# A minibinder against a bacterial XRE family transcriptional regulator

The binder covers a largely helical surface of its target, a bacterial transcriptional regulator of the XRE family, where aromatic and aliphatic side chains lie among charged ones. All structures and binding effects described here are predicted by computation, and none is measured in a laboratory.

Target sequence: MTVDYETSSGNVFADLGLDNADELFIRAQLGIQVFKIIRERNLTQKDAAELLGIKQPEVSAIMCGKFDRFSQERLIGFLNRLEQKVVIQVSPHLEGEPYQHVAIS

Starting binder, 88 residues: SKNKLKILNKIEKSDTKELEEFFKKIDDDVESVKKVGYGLEIEFKDGSKVLVDFGEEIKYKIKNLSPEFKKSLGVFTLMFLNEVILNQ

This is the structural model for those sequences.
Amino acid sequence: MTVDYETSSGNVFADLGLDNADELFIRAQLGIQVFKIIRERNLTQKDAAELLGIKQPEVSAIMCGKFDRFSQERLIGFLNRLEQKVVIQVSPHLEGEPYQHVAIS
Amino acid sequence: SKNKLKILNKIEKSDTKELEEFFKKIDDDVESVKKVGYGLEIEFKDGSKVLVDFGEEIKYKIKNLSPEFKKSLGVFTLMFLNEVILNQ
């Protein structure tokens, strides 16, 4: 088996050779924020499900890091339900960066 | 650099058993996880290895990883860089 070595593109999913890497990247970044808030607030999966307007198996998917199962729209909605403001900024793309990026604060 | 020192410190403080349990939940073919430089080395039951180097190249022979494992590995890397997973 041949081992491939790659320089990072700034997008770990692209570095791993996955299709749809830009979408995976932004969904993961948004999903991680949802995950963090649920943990920081010590929400039970039942309470998180009620707050997010979803079923407990979907909360379990979030807590297992399966963020690719949720559209960007759904993930932003979850953040809004957790009282988070999401700001979208558009600027010219610069060489060597991902097309989509979530500023984490 | 500052980021390099922060990554080294976080890796040094990581609980290897917690990391192994995390990766074993993703793929039960995972045998062990150990700290290597600025990253982690994941060994599988068939002896193949993956080096996760935070911000650097993958340098070890790679098992033919499923797309699902690759997605989970990517999420883990982002969580680790965001200091999320090791605060459980």

Helix 3 of the binder supplies the starting interface. Its V75, T77, L78 and M79 cover a hydrophobic patch that includes target V12, F13, F25, I32, F35 and F67. Binder K70 hydrogen-bonds to the backbone of target L16, and binder K71 forms a salt bridge with target D68. Each design is compared with the parent, meaning the best design so far, and its mutations are kept only if it improves on that parent.

## Strand 4, its loops and helix 3

Mutant: E56->D + Y60->L; predicted classification: affinity-neutral. On binder strand 4, L60 reaches target L16, whereas the tyrosine has no stable contact. Loop position 56 stays clear of the target with either acid. The added hydrophobic contact brings no evident benefit.

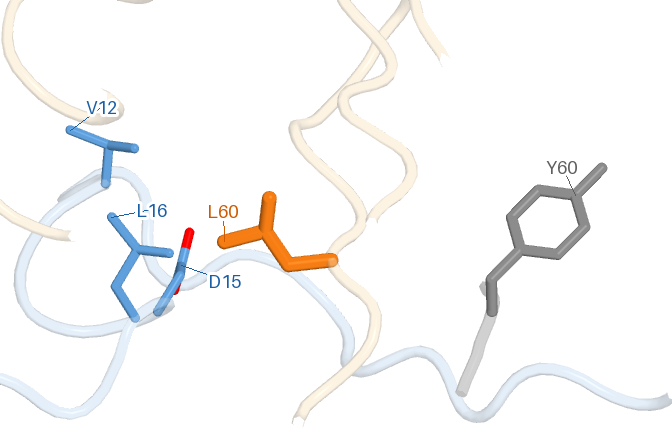
Y60->L near target V12, D15 and L16, with the old binder laid onto the new pose, the old side chain gray, the new one orange and target residues blue. Each close-up shows one of several predicted models, with close polar atoms joined by dashes; the text goes by what most predictions agree on, which may be fewer bonds.

The binder is changed by E57->Q + V84->Q, with no net effect on predicted binding. Loop residue 57 exchanges a glancing contact with target T7 for packing against S8. On helix 3, V84 rests on target F35 and K36, while Q84 only grazes K36. Either the valine contributes little or the two changes offset each other.

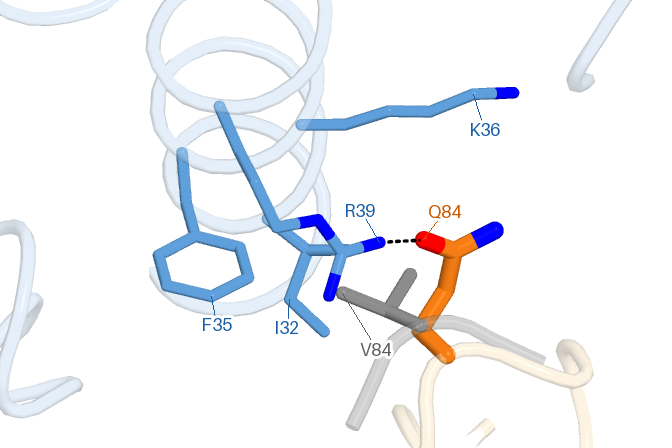
V84->Q beside target I32, F35, K36 and R39.

Once K59->Y + K63->M is introduced, the modelled interaction weakens greatly. Neither binder lysine, on strand 4 or in the following loop, contacts the target steadily, and the mutant cannot be placed reliably. The contacts leave this loss unexplained.

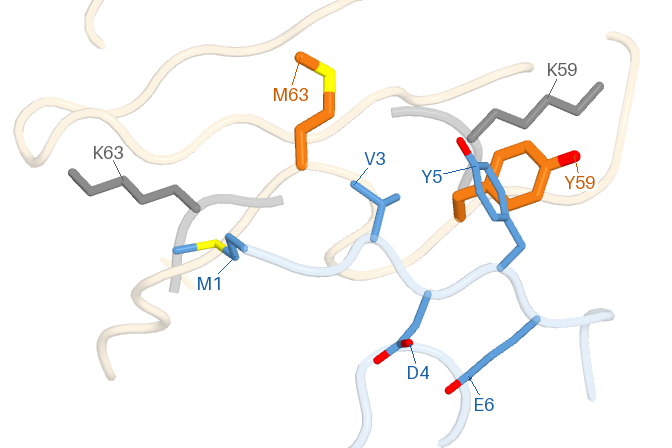
K59->Y + K63->M laid onto the parent's pose, near target M1, V3, D4, Y5 and E6.

As a result of Y60->I + V75->T, predicted affinity is lost. Binder I60 and I58 gain contacts with target L16 and V12, respectively, but position 75 loses target F13 while keeping G65 and F67. The hydrogen bond from binder S72 to target K66 also disappears, as does the contact of binder L78 with target I32. Threonine puts a hydroxyl in place of a methyl, which may suit this aromatic site poorly, although that mutation is not tested alone.

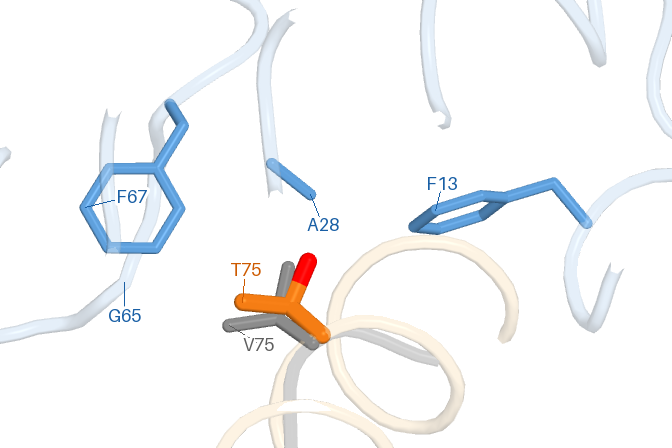
V75->T among target F13, A28, G65 and F67.

With K70->R + Q88->S, the binder is expected to hold the target about as firmly. R70 preserves the lysine's contacts with target L16 and L18 and adds a hydrogen bond to the backbone of G17. The short serine at loop position 88 gives up target R39. Either long, basic side chain appears workable at 70.

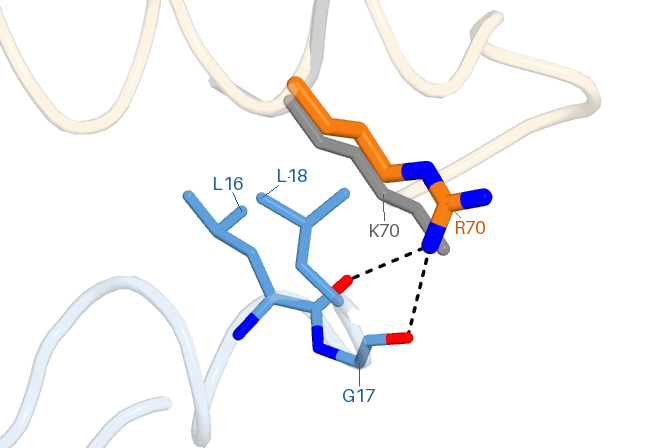
K70->R beside target L16, G17 and L18.

The I62->R + K63->V mutant should bind the target much as the parent does. Neither loop position engages the target before or after, which may explain why moving the positive charge along by one residue matters little.

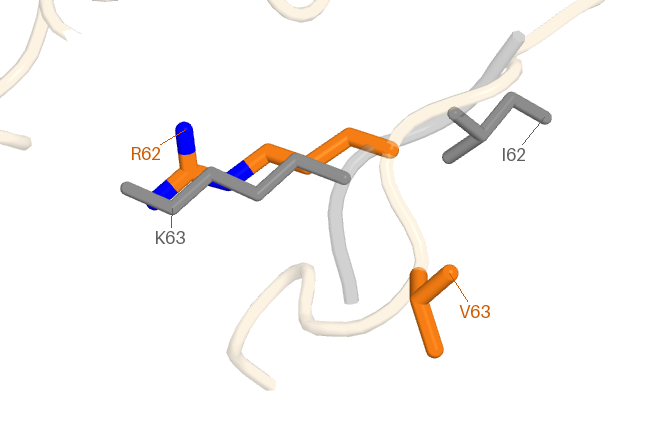
I62->R + K63->V, with the old binder laid onto the new pose and no target residue close enough to draw.

## Around target V12 and L16

Mutant: K59->L + G74->I; predicted classification: strongly affinity-reducing. In the parent, K59 has no lasting contact, while G74 on helix 3 lies just within reach of target V12, F13 and L16. A branched side chain there could keep the helix from seating. This remains an inference, since the mutant has no dependable pose and K59->L may contribute.

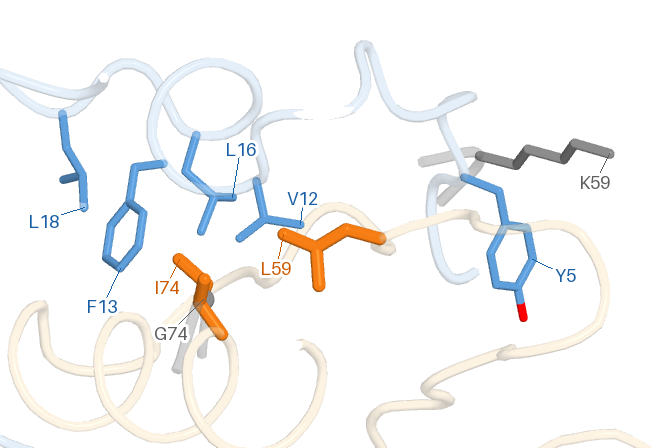
G74->I + K59->L with target Y5, V12, F13, L16 and L18.

The binder is changed by I62->V + N64->D, and computed binding is essentially unaffected. Binder V62 only brushes target L16, and position 64 stays out of contact, so these loop mutations add little to the interface.

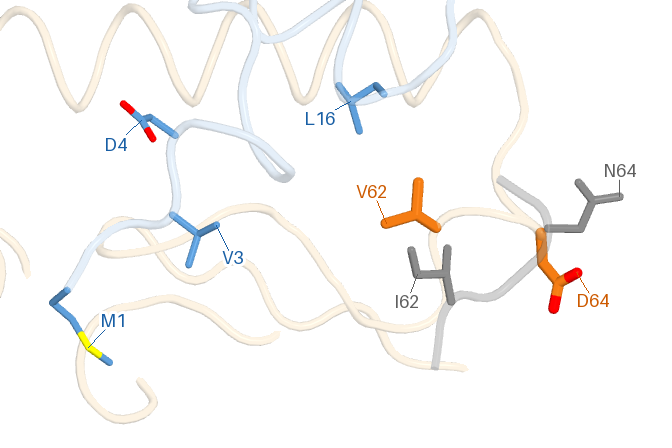
I62->V + N64->D with target M1, V3, D4 and L16.

Once K59->F + Q88->R is introduced, the predicted interaction persists at about the same strength. The pose shifts, F59 meets target V12 and L16, and binder Y60 reaches target V3, while position 88 loses target R39. Replacing binder K59 is therefore not always harmful in these models.

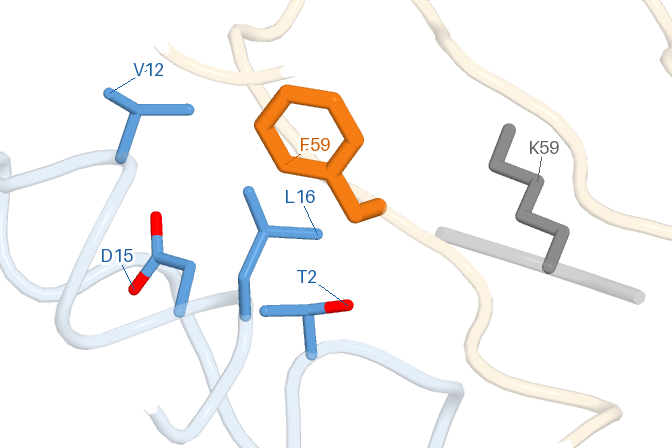
K59->F near target T2, V12, D15 and L16, with the old binder laid onto the new pose.

As a result of N9->D + E56->G, predicted affinity is neither gained nor lost. Neither position, on helix 1 or in the loop, touches the target steadily before or after, yet the binder moves. Its N82 gains a hydrogen bond to target K36, while its S72, L78 and V84 lose contacts with target K66, I32 and F35, respectively.

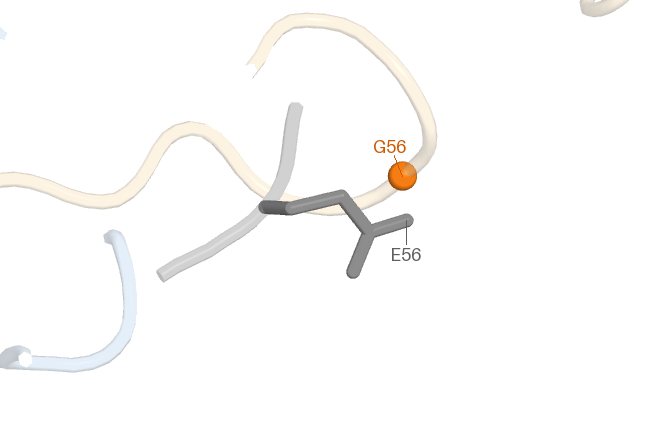
E56->G, with the old binder laid onto the new pose and no target residue within drawing range.

With Y60->F + N64->V, the binder is predicted to hold the target less firmly. F60, lacking the tyrosine hydroxyl, settles against target V12 and L16, while position 64 remains out of contact. Binder S72 loses its hydrogen bond to target K66, but the preceding design tolerates that loss, so the contacts offer no clear cause.

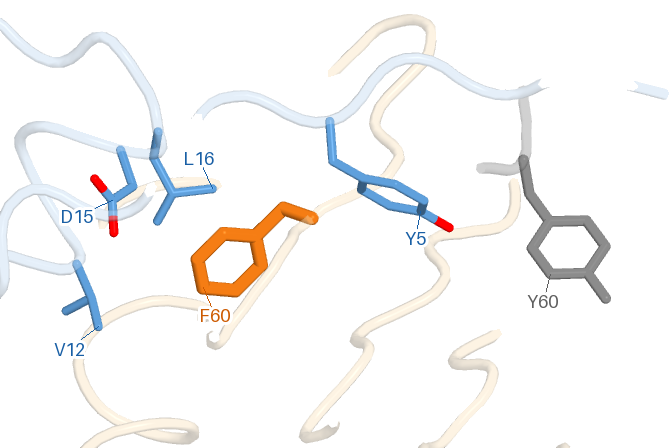
Y60->F near target Y5, V12, D15 and L16, with the old binder laid onto the new pose.

The Y60->F + V84->A mutant should bind the target more avidly than the parent. F60 packs against target V12, D15 and L16, and A84 gives up the valine's contacts with F35 and K36. In the shifted pose, binder N82 hydrogen-bonds to target K36, and binder E83 forms a salt bridge with target R39. The smaller alanine may let this end of helix 3 settle differently. Since Y60->F fares worse alongside N64->V, the accompanying mutation evidently matters. This design becomes the parent, carrying F60 and A84 forward.

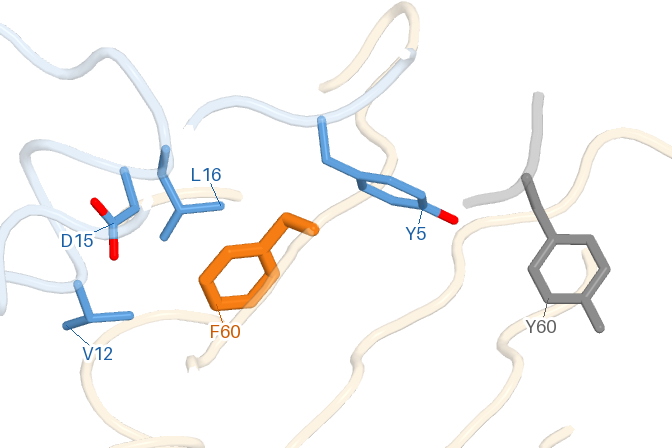
Y60->F with target Y5, V12, D15 and L16, the old binder superimposed on the new pose.

## The strand 4 contact and its neighbours

Mutant: E57->D + I62->L; predicted classification: affinity-neutral. Binder D57 skims target T7 and S8, where glutamate skims only T7. Binder I62 rests on target L16 in the new parent, and leucine does likewise. Both mutations conserve the local chemistry.

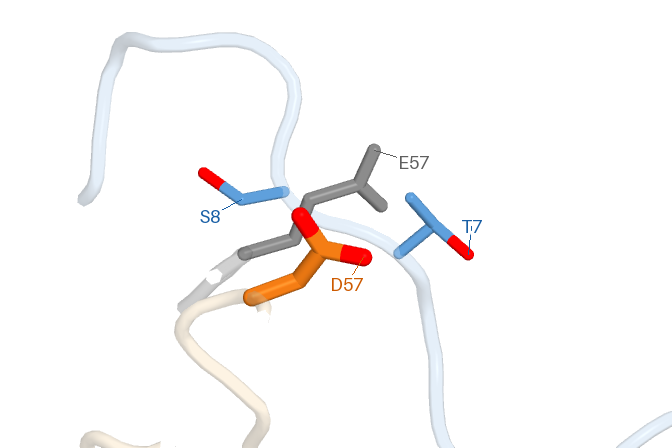
E57->D beside target T7 and S8.

The binder is changed by F60->M + L73->I, and what follows is a predicted impairment of binding. As the pose shifts, M60 keeps target L16 but loses V12 and D15. Position 73 on helix 3 remains in marginal contact with target L16. A flexible methionine probably covers this surface less well than a flat ring does.

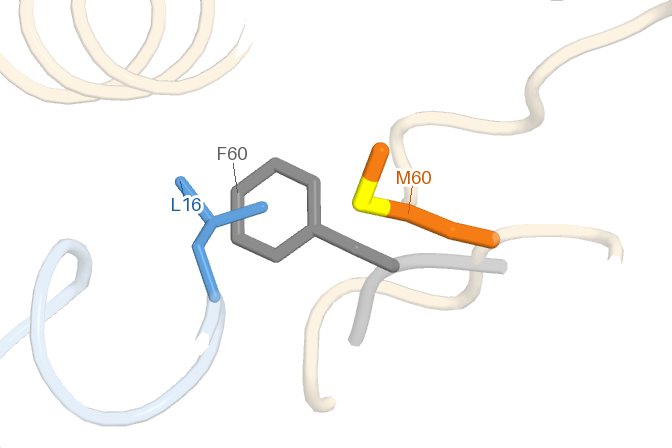
F60->M beside target L16, with the old binder laid onto the new pose.

Once K59->V + F60->L is introduced, the computed interaction weakens. Position 59 stays off the target, while L60, in an altered pose, leaves target V12, D15 and L16 for V3. This again suggests that hydrophobicity alone does not replace the ring, although V59 may share responsibility.

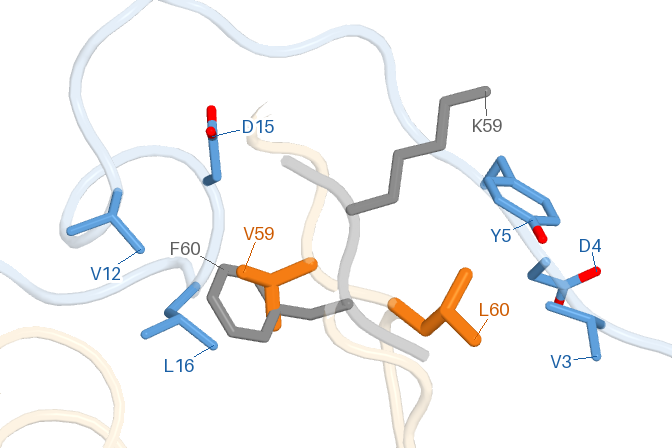
F60->L + K59->V with target V3, D4, Y5, V12, D15 and L16.

## The target surface around I32, K36 and R39

As a result of L78->F + E83->K, modelled affinity is lost. The larger F78 keeps target F25 and I32 but trades V12 and F13 for A28 and Q29. K83 replaces the salt bridge to target R39 with a faint contact between like charges. The binder shifts, and its N82 loses the hydrogen bond to target K36. Both the added bulk and the charge reversal are plausible causes.

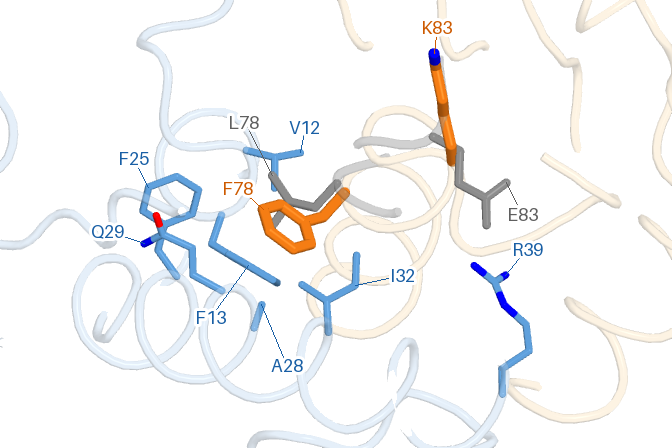
L78->F + E83->K with target V12, F13, F25, A28, Q29, I32 and R39.

With N82->E + N87->E, the binder should hold the target about as firmly as before. Both glutamates form salt bridges with target K36, replacing a hydrogen bond from N82 and a slight contact from N87. E82 also hydrogen-bonds to target Q33, while binder M79 loses target F67. That lost packing, or the cost of desolvating the charges, may cancel the gains.

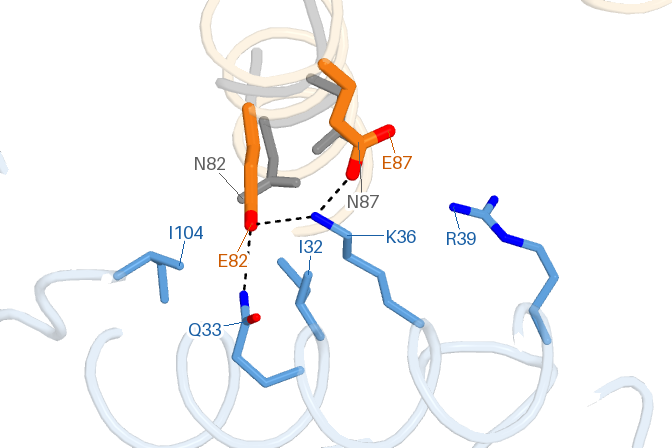
N82->E + N87->E near target I32, Q33, K36, R39 and I104.

## Strand 3 and the loop near target E6

The V50->A + E56->G mutant should bind the target far more avidly than the parent. Position 50 on strand 3 has no stable target contact with either side chain, and position 56, previously clear, only grazes target E6. The pose shifts, giving binder I26 on helix 2 a backbone hydrogen bond to target K66 and separating binder T77 from target V12. A smaller strand residue and a more flexible loop may improve the fit indirectly. E56->G is neutral alongside N9->D in the earlier parent, and V50->A is never tested alone, so neither can take sole credit. Both are kept.

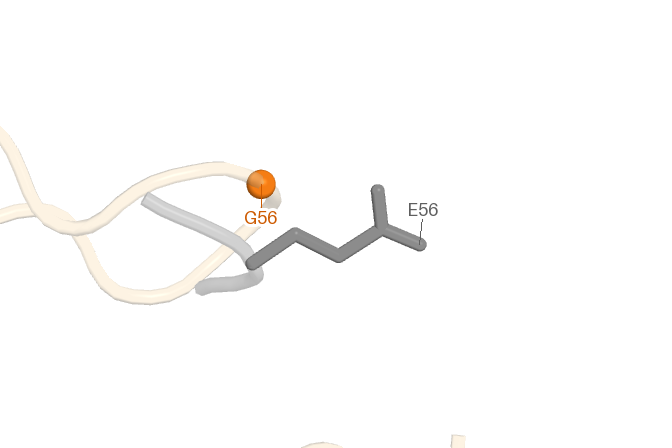
E56->G, with no target residue near enough to be shown.

## The interface as a whole

The best design is V50->A + E56->G + Y60->F + V84->A, with a confidently modelled interface and far better predicted binding than the starting binder.

Final sequence: SKNKLKILNKIEKSDTKELEEFFKKIDDDVESVKKVGYGLEIEFKDGSKALVDFGGEIKFKIKNLSPEFKKSLGVFTLMFLNEAILNQ

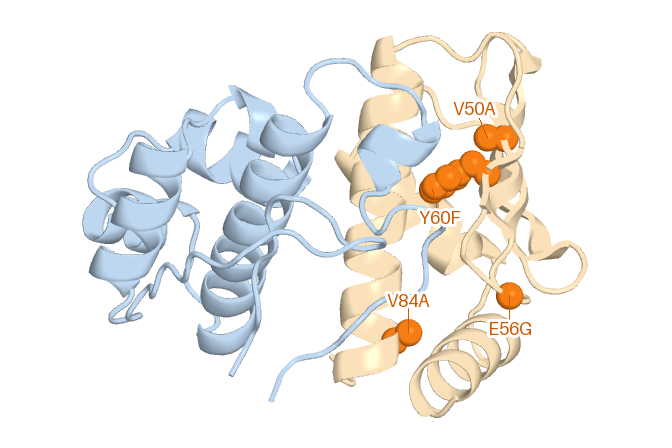
The final complex, with the target pale blue, the binder pale orange and side chains that differ from the start as orange spheres.

The predictions favor a binder helix with aliphatic side chains on the target's hydrophobic patch: V75 against target F13, G65 and F67, L78 against V12, F13 and F25, and M79 against I32 and F35. Beside the helix, they favor phenylalanine at binder position 60, covering target V12, D15 and L16, in combination with alanine at 84. Small residues at 50 and 56 are favored as a pair despite little direct contact.

Polar contacts surround this centre. Binder position 70 accepts lysine or arginine against the backbone of target L16, and binder K71 pairs with target D68. A hydrogen-bond acceptor at 82 and an acid at 83 complement target K36 and R39. The backbones of binder I26 and I58 bond to target K66 and E6, while binder I62 and I85 add packing on target L16 and Y5.

The predictions argue against bulk at binder position 74, a polar group at 75, an aromatic ring at 78, a positive charge at 83 and aliphatic replacements for F60, though each warning comes from a double mutant. They also disfavor K59->Y + K63->M and Y60->F + N64->V, for reasons the contacts do not reveal.